The target is the SiaC family regulatory phosphoprotein domain-containing protein from Microscilla.

Target sequence: MHLFIPQGDFSPAIYWDYTIIRLDIRGESTMENPQDFYAHLIDLLQPSLAANPCKKLELNLDLSYLNTGSQKSLYELFEFFIDQGLDAYINWWVDDAEDDYELQAIGDYTCDFPAFRVRVLQRA

Starting nanobody, numbered sequentially along the chain: QVQLVESGGGLVQAGGSLRLSCGASGTTFGGNPMGWYRQASGKQRELVASISLSGKLNYADSVKGRFTISRDNAKNTVYLQMNSLKPEDTAVYYCKALLEVGDRLRTYWGQGTQVTVSS

Predicted complex (target, then binder):
């Protein structure tokens, strides 16, 4: 049981499996108005999360580029996960897991969310 | 160059009040998330109060009802009003913000301001 939103010209692909509480966001996010896209995503997630007693979330982020609006929307998505009481386990895919710039960027997104468990993974 | 600058710390008697301010230079706070943290000697830095990106206010349990965080975007300043201060509130207080610089959000910390509450 899952929802799939295919990649658009400026929007990432979304895979949501509400039986195992797994969310994948893959590709680039360069939309001019990303808040509309990510607010719609939250609306799609919320009924399944409200109905499911499991509070563990597997999040797979394989995002090659995020414009600043998308970065803010990702932060709002993390706030939503906290508000839902989720234990988030994040697999964060990067091109170079030893690149200080990429590691610092991940830290900037996640430092307000110390309860999240983040694992940085290198793309093949 | 982006900097966060705290002010308003000092020595105060137990039961007293202080108002901390955090200003930004080189950028604006806008609606970006920010908060106040504190670190007592020999302890880990802890969240005191924050304003989320959506504008939601959060407080540590130890300060609820005594501390109030607020933001004035016209003055590019965030405040922490601290009432009914206790000796255990003694710490260095840090302002922290997630700010837009170029095409990326980045975390910035202030240098800290000392708050000392005497019995």
């Amino acid at each position: 049981m899952h929802l799939f939103i295919p990649q658009g010209d400026f929007s990432p692909a979304i895979y949501w499996d509400y039986t195992i509480i797994r969310l994948d966001i893959r590709g680039e996010s360069t939309m001019e108005n990303p808040q509309d896209f990510y607010a719609h995503l939250i609306d799609l997630l919320q009924p399944s999360l409200a109905a499911n007693p499991c509070k563990k979330l597997e999040l797979n982020l394989d995002l090659s580029y995020l414009n600043t609006g998308s970065q803010k929307s990702l932060y709002e998505l993390f706030e939503f996960f906290i508000d839902q009481g989720l234990d988030a386990y994040i697999n964060w895919w990067v091109d170079d897991a030893e690149d200080d710039y990429e590691l610092q960027a991940i830290g900037d997104y996640t430092c307000d969310f110390p309860a999240f468990r983040v694992r940085v993974l290198q793309r093949a | 160059q982006v900097q966060l600058v705290e002010s308003g710390g000092g020595l105060v008697q137990a039961g007293g009040s202080l108002r901390l301010s955090c200003g930004a230079s080189g950028t604006t706070f806008g609606g970006n998330p920010m908060g106040w943290y504190r670190q007592a000697s020999g302890k880990q830095r802890e969240l005191v109060a924050s304003i989320s990106l959506s504008g939601k206010l959060n407080y540590a349990d130890s300060v609820k009802g005594r501390f109030t965080i607020s933001r004035d975007n016209a003055k590019n300043t965030v405040y922490l009003q601290m009432n009914s201060l206790k000796p255990e509130d003694t710490a260095v207080y840090y302002c922290k913000a997630l700010l837009e610089v170029g095409d990326r959000l980045r975390t910035y910390w202030g240098q800290g301001t000392q708050v000392t509450v005497s019995s």

Every binding outcome here is computed from predicted structures, and neither structures nor outcomes are measured.

Problem. A quick check on R104Y in the binder's CDR3: predicted gain, loss or wash?

Solution. A loss. Binder Arg104 lies against target Tyr101 and Ala105 and forms a salt bridge with target Asp108. With tyrosine there, the binder cannot be placed reliably. Losing a positive charge beside an acidic residue is a plausible cause. The starting design remains the incumbent, the best so far and the base for further mutation.

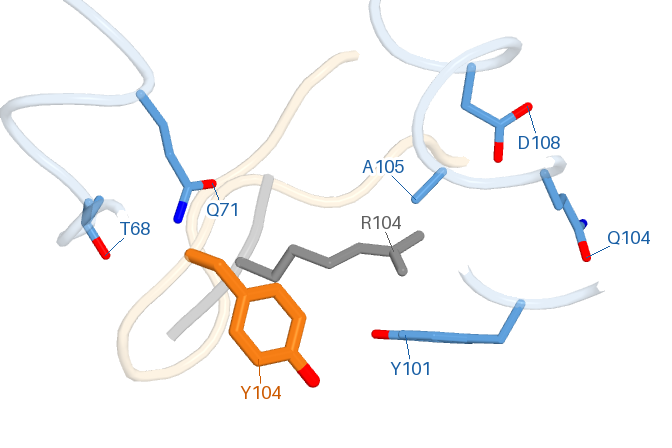
R104Y is shown with the old side chain in gray, the new one in orange, and target residues including Tyr101, Ala105 and Asp108 in blue. The close-ups each come from a single predicted structure, whose polar contacts are dashed; only those that persist from model to model count as bonds in the text.

Problem. Might the design with N32Q and D103S be expected to bind the target more poorly?

Solution. Yes, poorer binding is expected. In CDR1, binder Asn32 hydrogen-bonds to target Lys72, which the longer glutamine only grazes. Binder position 103 holds target Gln71 through a backbone hydrogen bond that survives the change to serine. New contacts between binder Glu100 and target Thr68 apparently do not compensate, though neither mutation can be blamed alone.

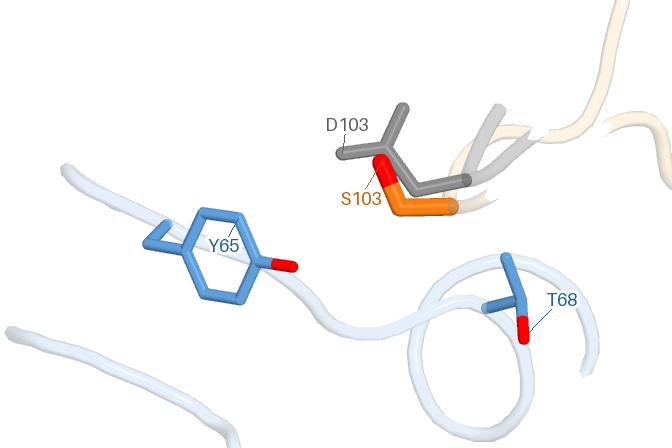
D103S is shown with target Tyr65 and Thr68.

Problem. How do S52T and L53F, both in CDR2, look for predicted binding?

Solution. Unremarkable, with binding about unchanged. Binder Thr52 gains a hydrogen bond and packing with target Glu79, while Phe53 covers target Lys72, Tyr75 and Glu76 as leucine does. However, binder Asn32 and Glu100 lose their hold on target Lys72, so gains and losses may cancel. The incumbent stays.

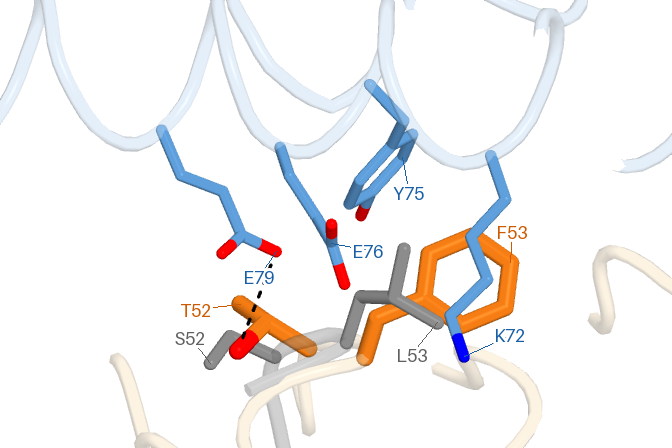
S52T and L53F are shown with target Lys72, Tyr75, Glu76 and Glu79.

Problem. Should K96Y, in CDR3, go into the affinity-maturation round?

Solution. Yes; it is predicted to boost binding. Binder Lys96 rests on target Cys111 and forms a salt bridge with Asp112. Tyrosine lies against both and hydrogen-bonds to the aspartate, so its broad ring and hydroxyl may repay the lost charge. In the binder's framework, Tyr37 moves its hydrogen bond from target Asp112 to the Cys111 backbone, and Leu47 reaches target Pro114. This design becomes the incumbent.

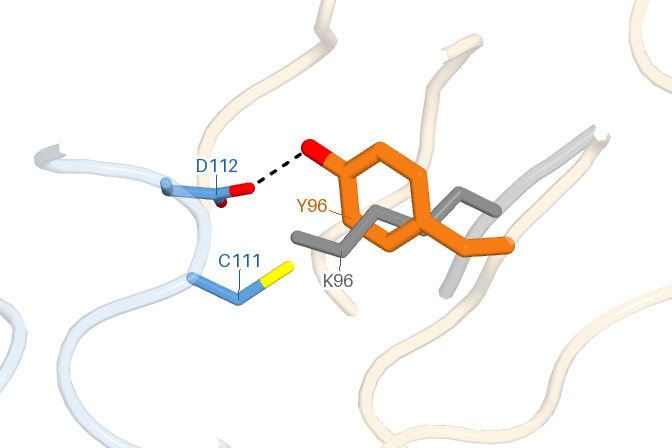
K96Y is shown with target Cys111 and Asp112.

Problem. Can you tell whether Y96V, R104V and L105Q together affect how the binder binds?

Solution. They seem to: predicted binding weakens greatly. In the incumbent, binder Tyr96 engages target Cys111 and Asp112, Arg104 pairs with target Asp108, and Leu105 lies along target Gln71 and Lys72. Replacing all three leaves no trustworthy model of the complex, and their effects cannot be separated here.

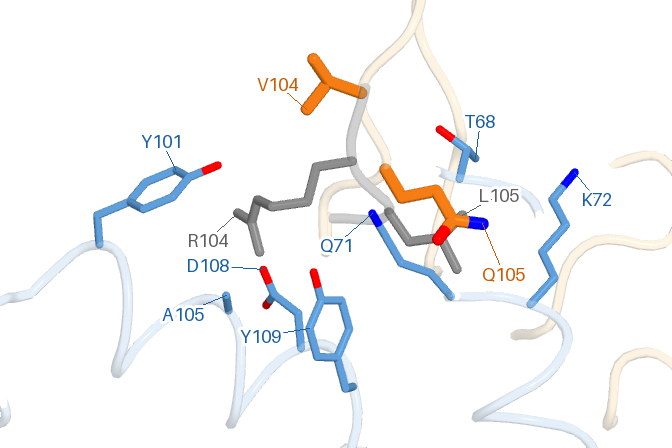
R104V and L105Q are laid onto the incumbent's pose near target Gln71, Lys72, Tyr101 and Asp108.

Problem. What verdict would you give P33D, S54G and E100A for predicted binding?

Solution. Very unfavourable; binding drops sharply, and the binder's placement becomes uncertain. In the incumbent, binder Pro33 sits against target Tyr75, Ser54 hydrogen-bonds to target Glu79, and Glu100 engages target Thr68 and Lys72. Glycine and alanine lack those polar groups, and aspartate adds negative charge near an acidic surface. Any of these could contribute.

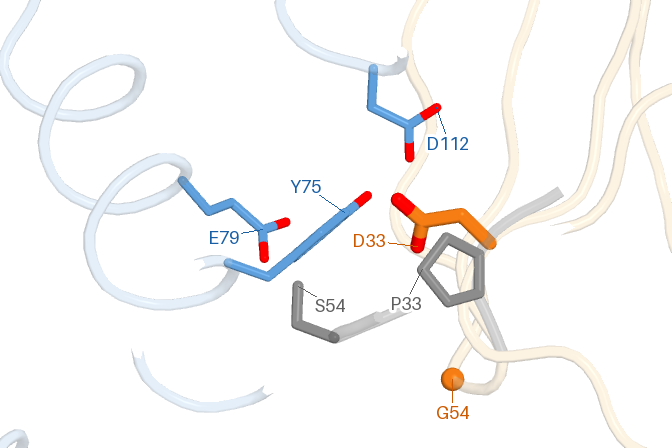
P33D and S54G are overlaid on the incumbent's pose beside target Tyr75, Glu79 and Asp112.

Problem. A quick check on L105Q alone: predicted gain, loss or wash?

Solution. A large loss, with no dependable bound arrangement. Binder Leu105 makes a backbone hydrogen bond to target Gln71 and nestles against Gln71 and Lys72. Glutamine could in principle keep the backbone bond, so leucine's nonpolar side chain is probably what matters. Even polar target residues have carbon stretches that suit a hydrophobic partner.

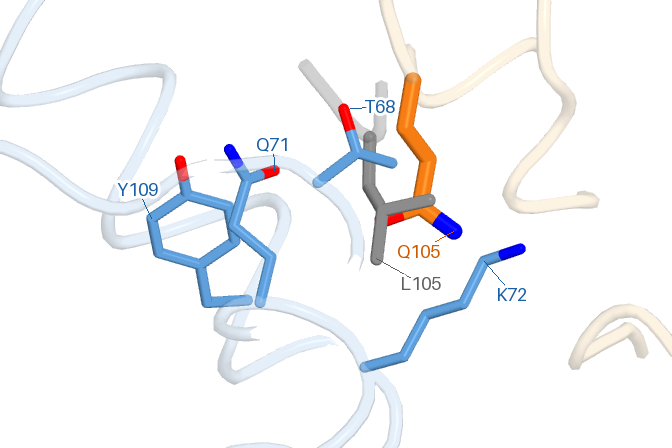
L105Q is laid onto the incumbent's pose near target Thr68, Gln71, Lys72 and Tyr109.

Problem. Might the design with S52L, L53F and K56R be expected to bind more poorly?

Solution. No; it is expected to bind better. Binder Leu52 trades serine's hydrogen bond for wider packing across target Tyr75, Glu79 and Asp112. Binder Phe53 stays against target Lys72 and Tyr75, and both it and Ser54 gain backbone hydrogen bonds to target Glu79. Binder Arg56 preserves the salt bridge to target Asp83. CDR2 seems to fit more closely as a whole, and all three mutations enter the incumbent.

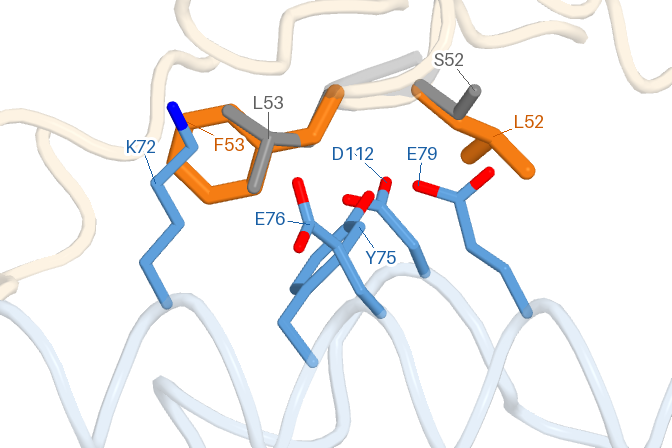
S52L and L53F are shown with target Lys72, Tyr75, Glu79 and Asp112.

Problem. How does the reversion Y96K look for predicted binding?

Solution. Poor; binding deteriorates severely. Binder Lys96 and Tyr37 regain their salt bridge and hydrogen bond to target Asp112, but the ring's packing against target Cys111 and Asp112 goes. Binder Leu47, Leu98 and Arg104 also lose packing with target Pro114, Asp108 and Ala105, respectively. In this setting, the polar gains seem too small to offset a looser fit.

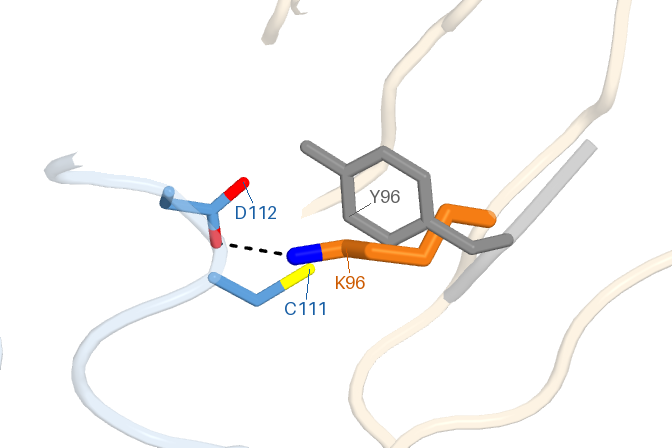
Y96K is shown with target Cys111 and Asp112.

Problem. Should F53I and S54R be taken into affinity maturation?

Solution. No; they are predicted to undermine binding badly. Binder Ile53 keeps phenylalanine's partners, Arg54 adds a salt bridge to target Asp83, and Arg56 gains contacts with target Glu79 and Ile82. Binder Ser54's side-chain hydrogen bond to target Glu79 disappears, as does Leu52's contact with target Tyr75. These exchanges do not readily explain so large a fall.

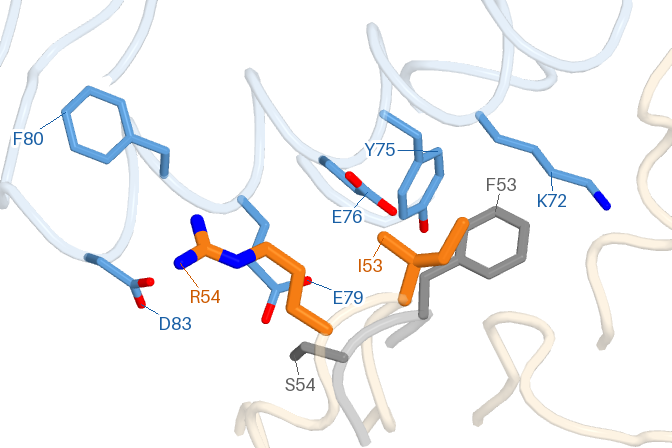
F53I and S54R are shown with target Tyr75, Glu76, Glu79 and Asp83.

Problem. Can you tell whether S50K and S54L affect binding to the target?

Solution. They seem to: modelled binding weakens drastically, and no convincing complex emerges. Binder Ser50 only skims target Asp112, and lysine may be too long there despite its complementary charge. Leucine at binder position 54 cannot reproduce serine's side-chain hydrogen bond to target Glu79. Either mutation, or both, could be responsible.

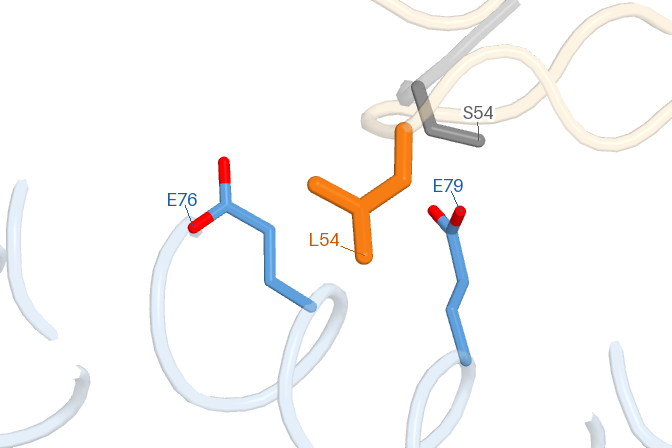
S54L is shown with target Glu76 and Glu79.

Problem. What verdict would you give R56Y with Y96I?

Solution. Strongly unfavourable; predicted binding goes far down. Binder Tyr56 leans on target Ile82 but gives up the salt bridge to Asp83. Binder Ile96 scarcely reaches target Cys111 and Asp112, while Leu98 and Thr107 lose packing against target Asp108. Each mutation removes a polar link to an aspartate, which may account for the decline.

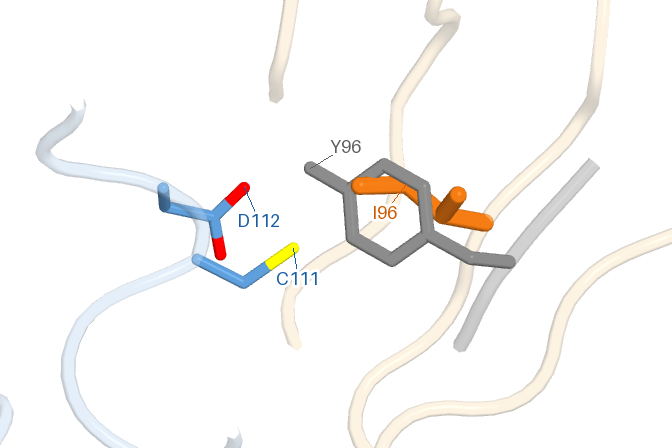
Y96I is shown with target Cys111 and Asp112.

Problem. A quick check on F53Y, Y96R and L105E: predicted gain, loss or wash?

Solution. A heavy loss. The model is too uncertain to reveal new contacts. The design adds a hydroxyl to the ring facing target Lys72 and Tyr75, removes the ring beside target Cys111, and puts a charge where binder Leu105 meets target Gln71. The L105Q result makes the last a reasonable suspect, but it is not isolated here.

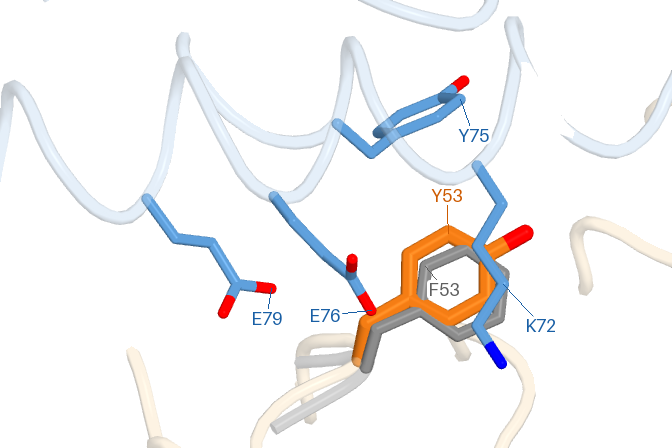
F53Y is shown with target Lys72, Tyr75, Glu76 and Glu79.

Problem. Might the S54Y design be expected to bind more poorly?

Solution. Yes, much poorer binding is expected. Binder Ser54 makes both side-chain and backbone hydrogen bonds to target Glu79. Tyrosine loses both and engages target Glu76 instead. Along with the designs containing arginine or leucine here, this suggests that the site suits a small hydrogen-bond donor.

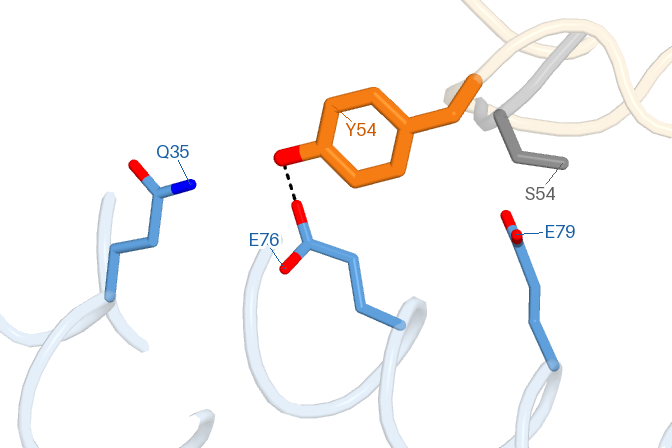
S54Y is shown with target Gln35, Glu76 and Glu79.

Problem. How does P33S combined with Y96K look for predicted binding?

Solution. Promising: binding improves, and this design becomes the incumbent. Binder Ser33 gives up proline's contact with target Tyr75 and only brushes Asp112. Binder Lys96 drops tyrosine's contacts with target Cys111 and Asp112 and pairs with target Asp108, while binder Tyr37 and Ser50 hydrogen-bond to Asp112 and Leu52 reaches target Phe113.

Y96K alone fares far worse from the same incumbent, so P33S makes the difference when lysine is present. Serine contacts so little that its effect is probably indirect, perhaps letting the loops settle differently.

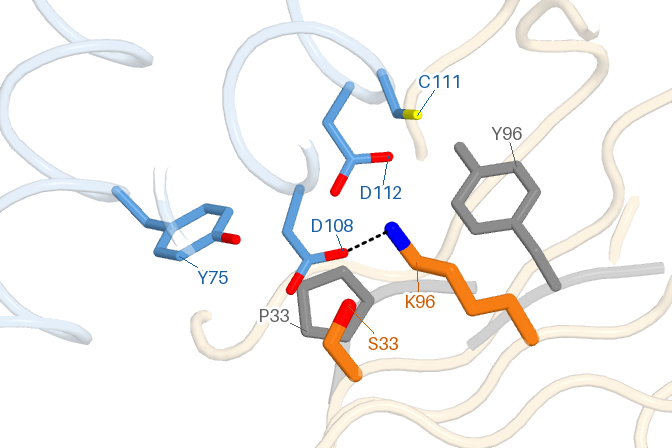
P33S and Y96K are shown with target Tyr75, Asp108, Cys111 and Asp112.

Problem. Do L52A and R104A belong in the affinity-maturation round?

Solution. No; computed binding falls steeply. Binder Leu52 spans target Glu79, Asp112 and Phe113, and binder Arg104 rests on target Tyr101. Alanine is probably too short to maintain either patch, and with both trimmed the binder has no reliable placement.

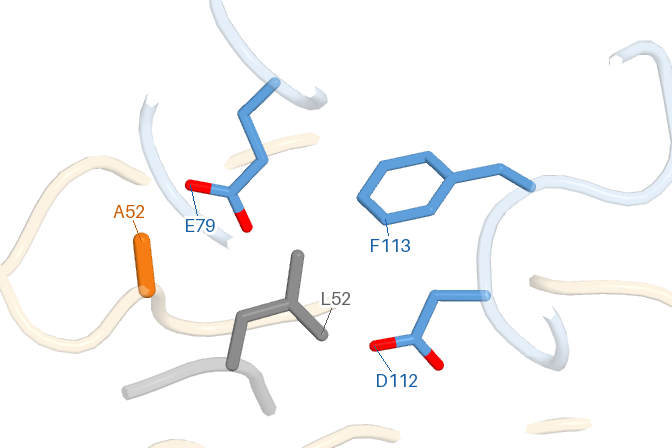
L52A is shown with target Glu79, Asp112 and Phe113.

Problem. Can you tell whether F53Q affects how the binder binds?

Solution. It seems to: predicted binding weakens. Binder Phe53 lies against target Lys72 and Tyr75, whereas glutamine makes only glancing contact with Lys72. Binder Arg56 gains a salt bridge to target Glu79, but Tyr37 loses its bond to target Asp112 and Leu47 leaves target Pro114. A broad nonpolar face appears to suit this site better than a flexible amide.

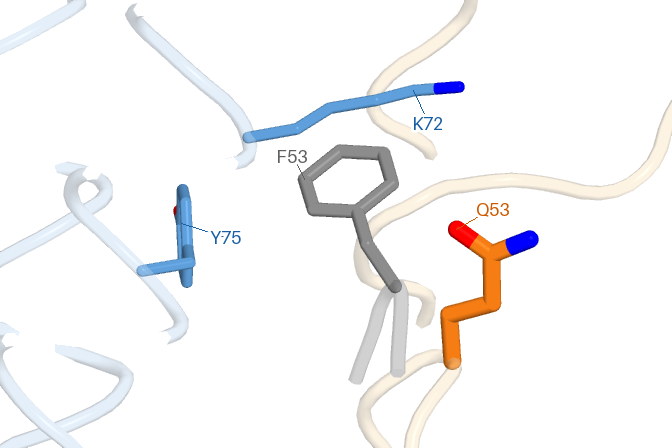
F53Q is shown with target Lys72 and Tyr75.

Problem. What verdict would you give K96L for predicted binding?

Solution. Unfavourable; binding goes down by a wide margin. Binder Leu96 touches target Cys111 but cannot keep lysine's salt bridge to Asp108. The binder shifts, and although its Arg104 takes over that bridge, its Tyr37 loses target Cys111 and Asp112 and its Leu52 loses target Phe113. Position 96 seems to need a polar tip that can reach one of the target's aspartates.

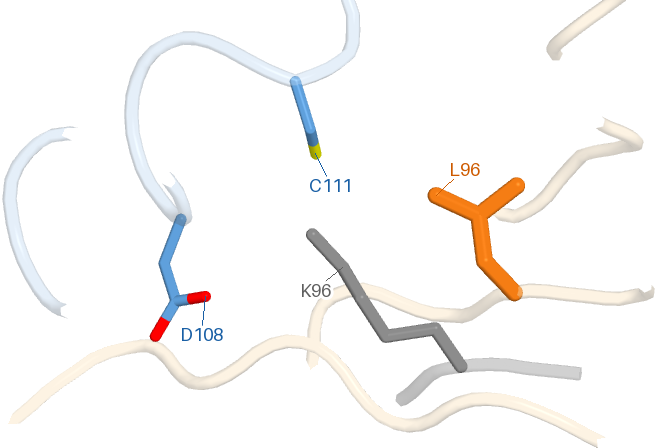
K96L is shown with target Asp108 and Cys111.

The best design overall carries P33S, S52L, L53F and K56R, with position 96 back at its original lysine. Its interface is modelled with confidence, and it is predicted to bind far better than the start.

Final sequence: QVQLVESGGGLVQAGGSLRLSCGASGTTFGGNSMGWYRQASGKQRELVASILFSGRLNYADSVKGRFTISRDNAKNTVYLQMNSLKPEDTAVYYCKALLEVGDRLRTYWGQGTQVTVSS

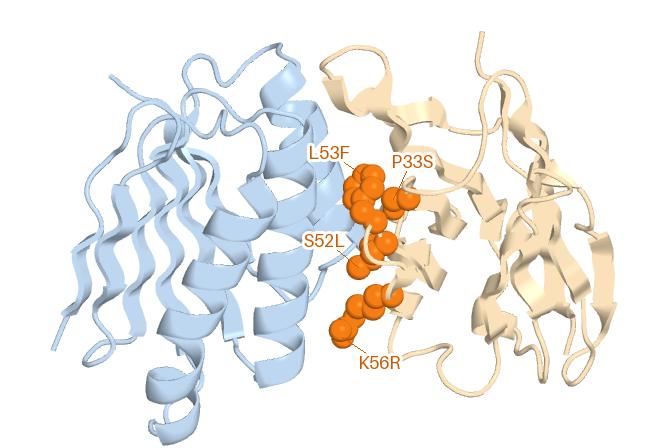
The whole final complex is shown with the target in pale blue, the binder in pale orange, and side chains that differ from the start as orange spheres.

Against this largely helical, acidic surface, the predictions favour nonpolar packing bordered by well-placed donors and positive charges. In the binder's CDR2, that means leucine at 52 against target Glu79, Asp112 and Phe113, phenylalanine at 53 against target Lys72 and Tyr75, a small serine at 54 for target Glu79, and a basic residue at 56 for target Asp83.

In CDR3, they favour nonpolar Leu105 along target Gln71 and Lys72, and Arg104 beside target Tyr101. Binder position 96 depends on position 33: tyrosine is preferred with Pro33, but lysine with Ser33 is the best pairing tried. In that model, binder Tyr37 and Ser50 bond to target Asp112, Leu98 and Thr107 rest on target Asp108, and Glu100 pairs with target Lys72.

The predictions argue against bulky residues at binder position 54, aliphatic ones at 96, glutamine at 53 or 105, tyrosine at 104, and trimming 52 and 104 together.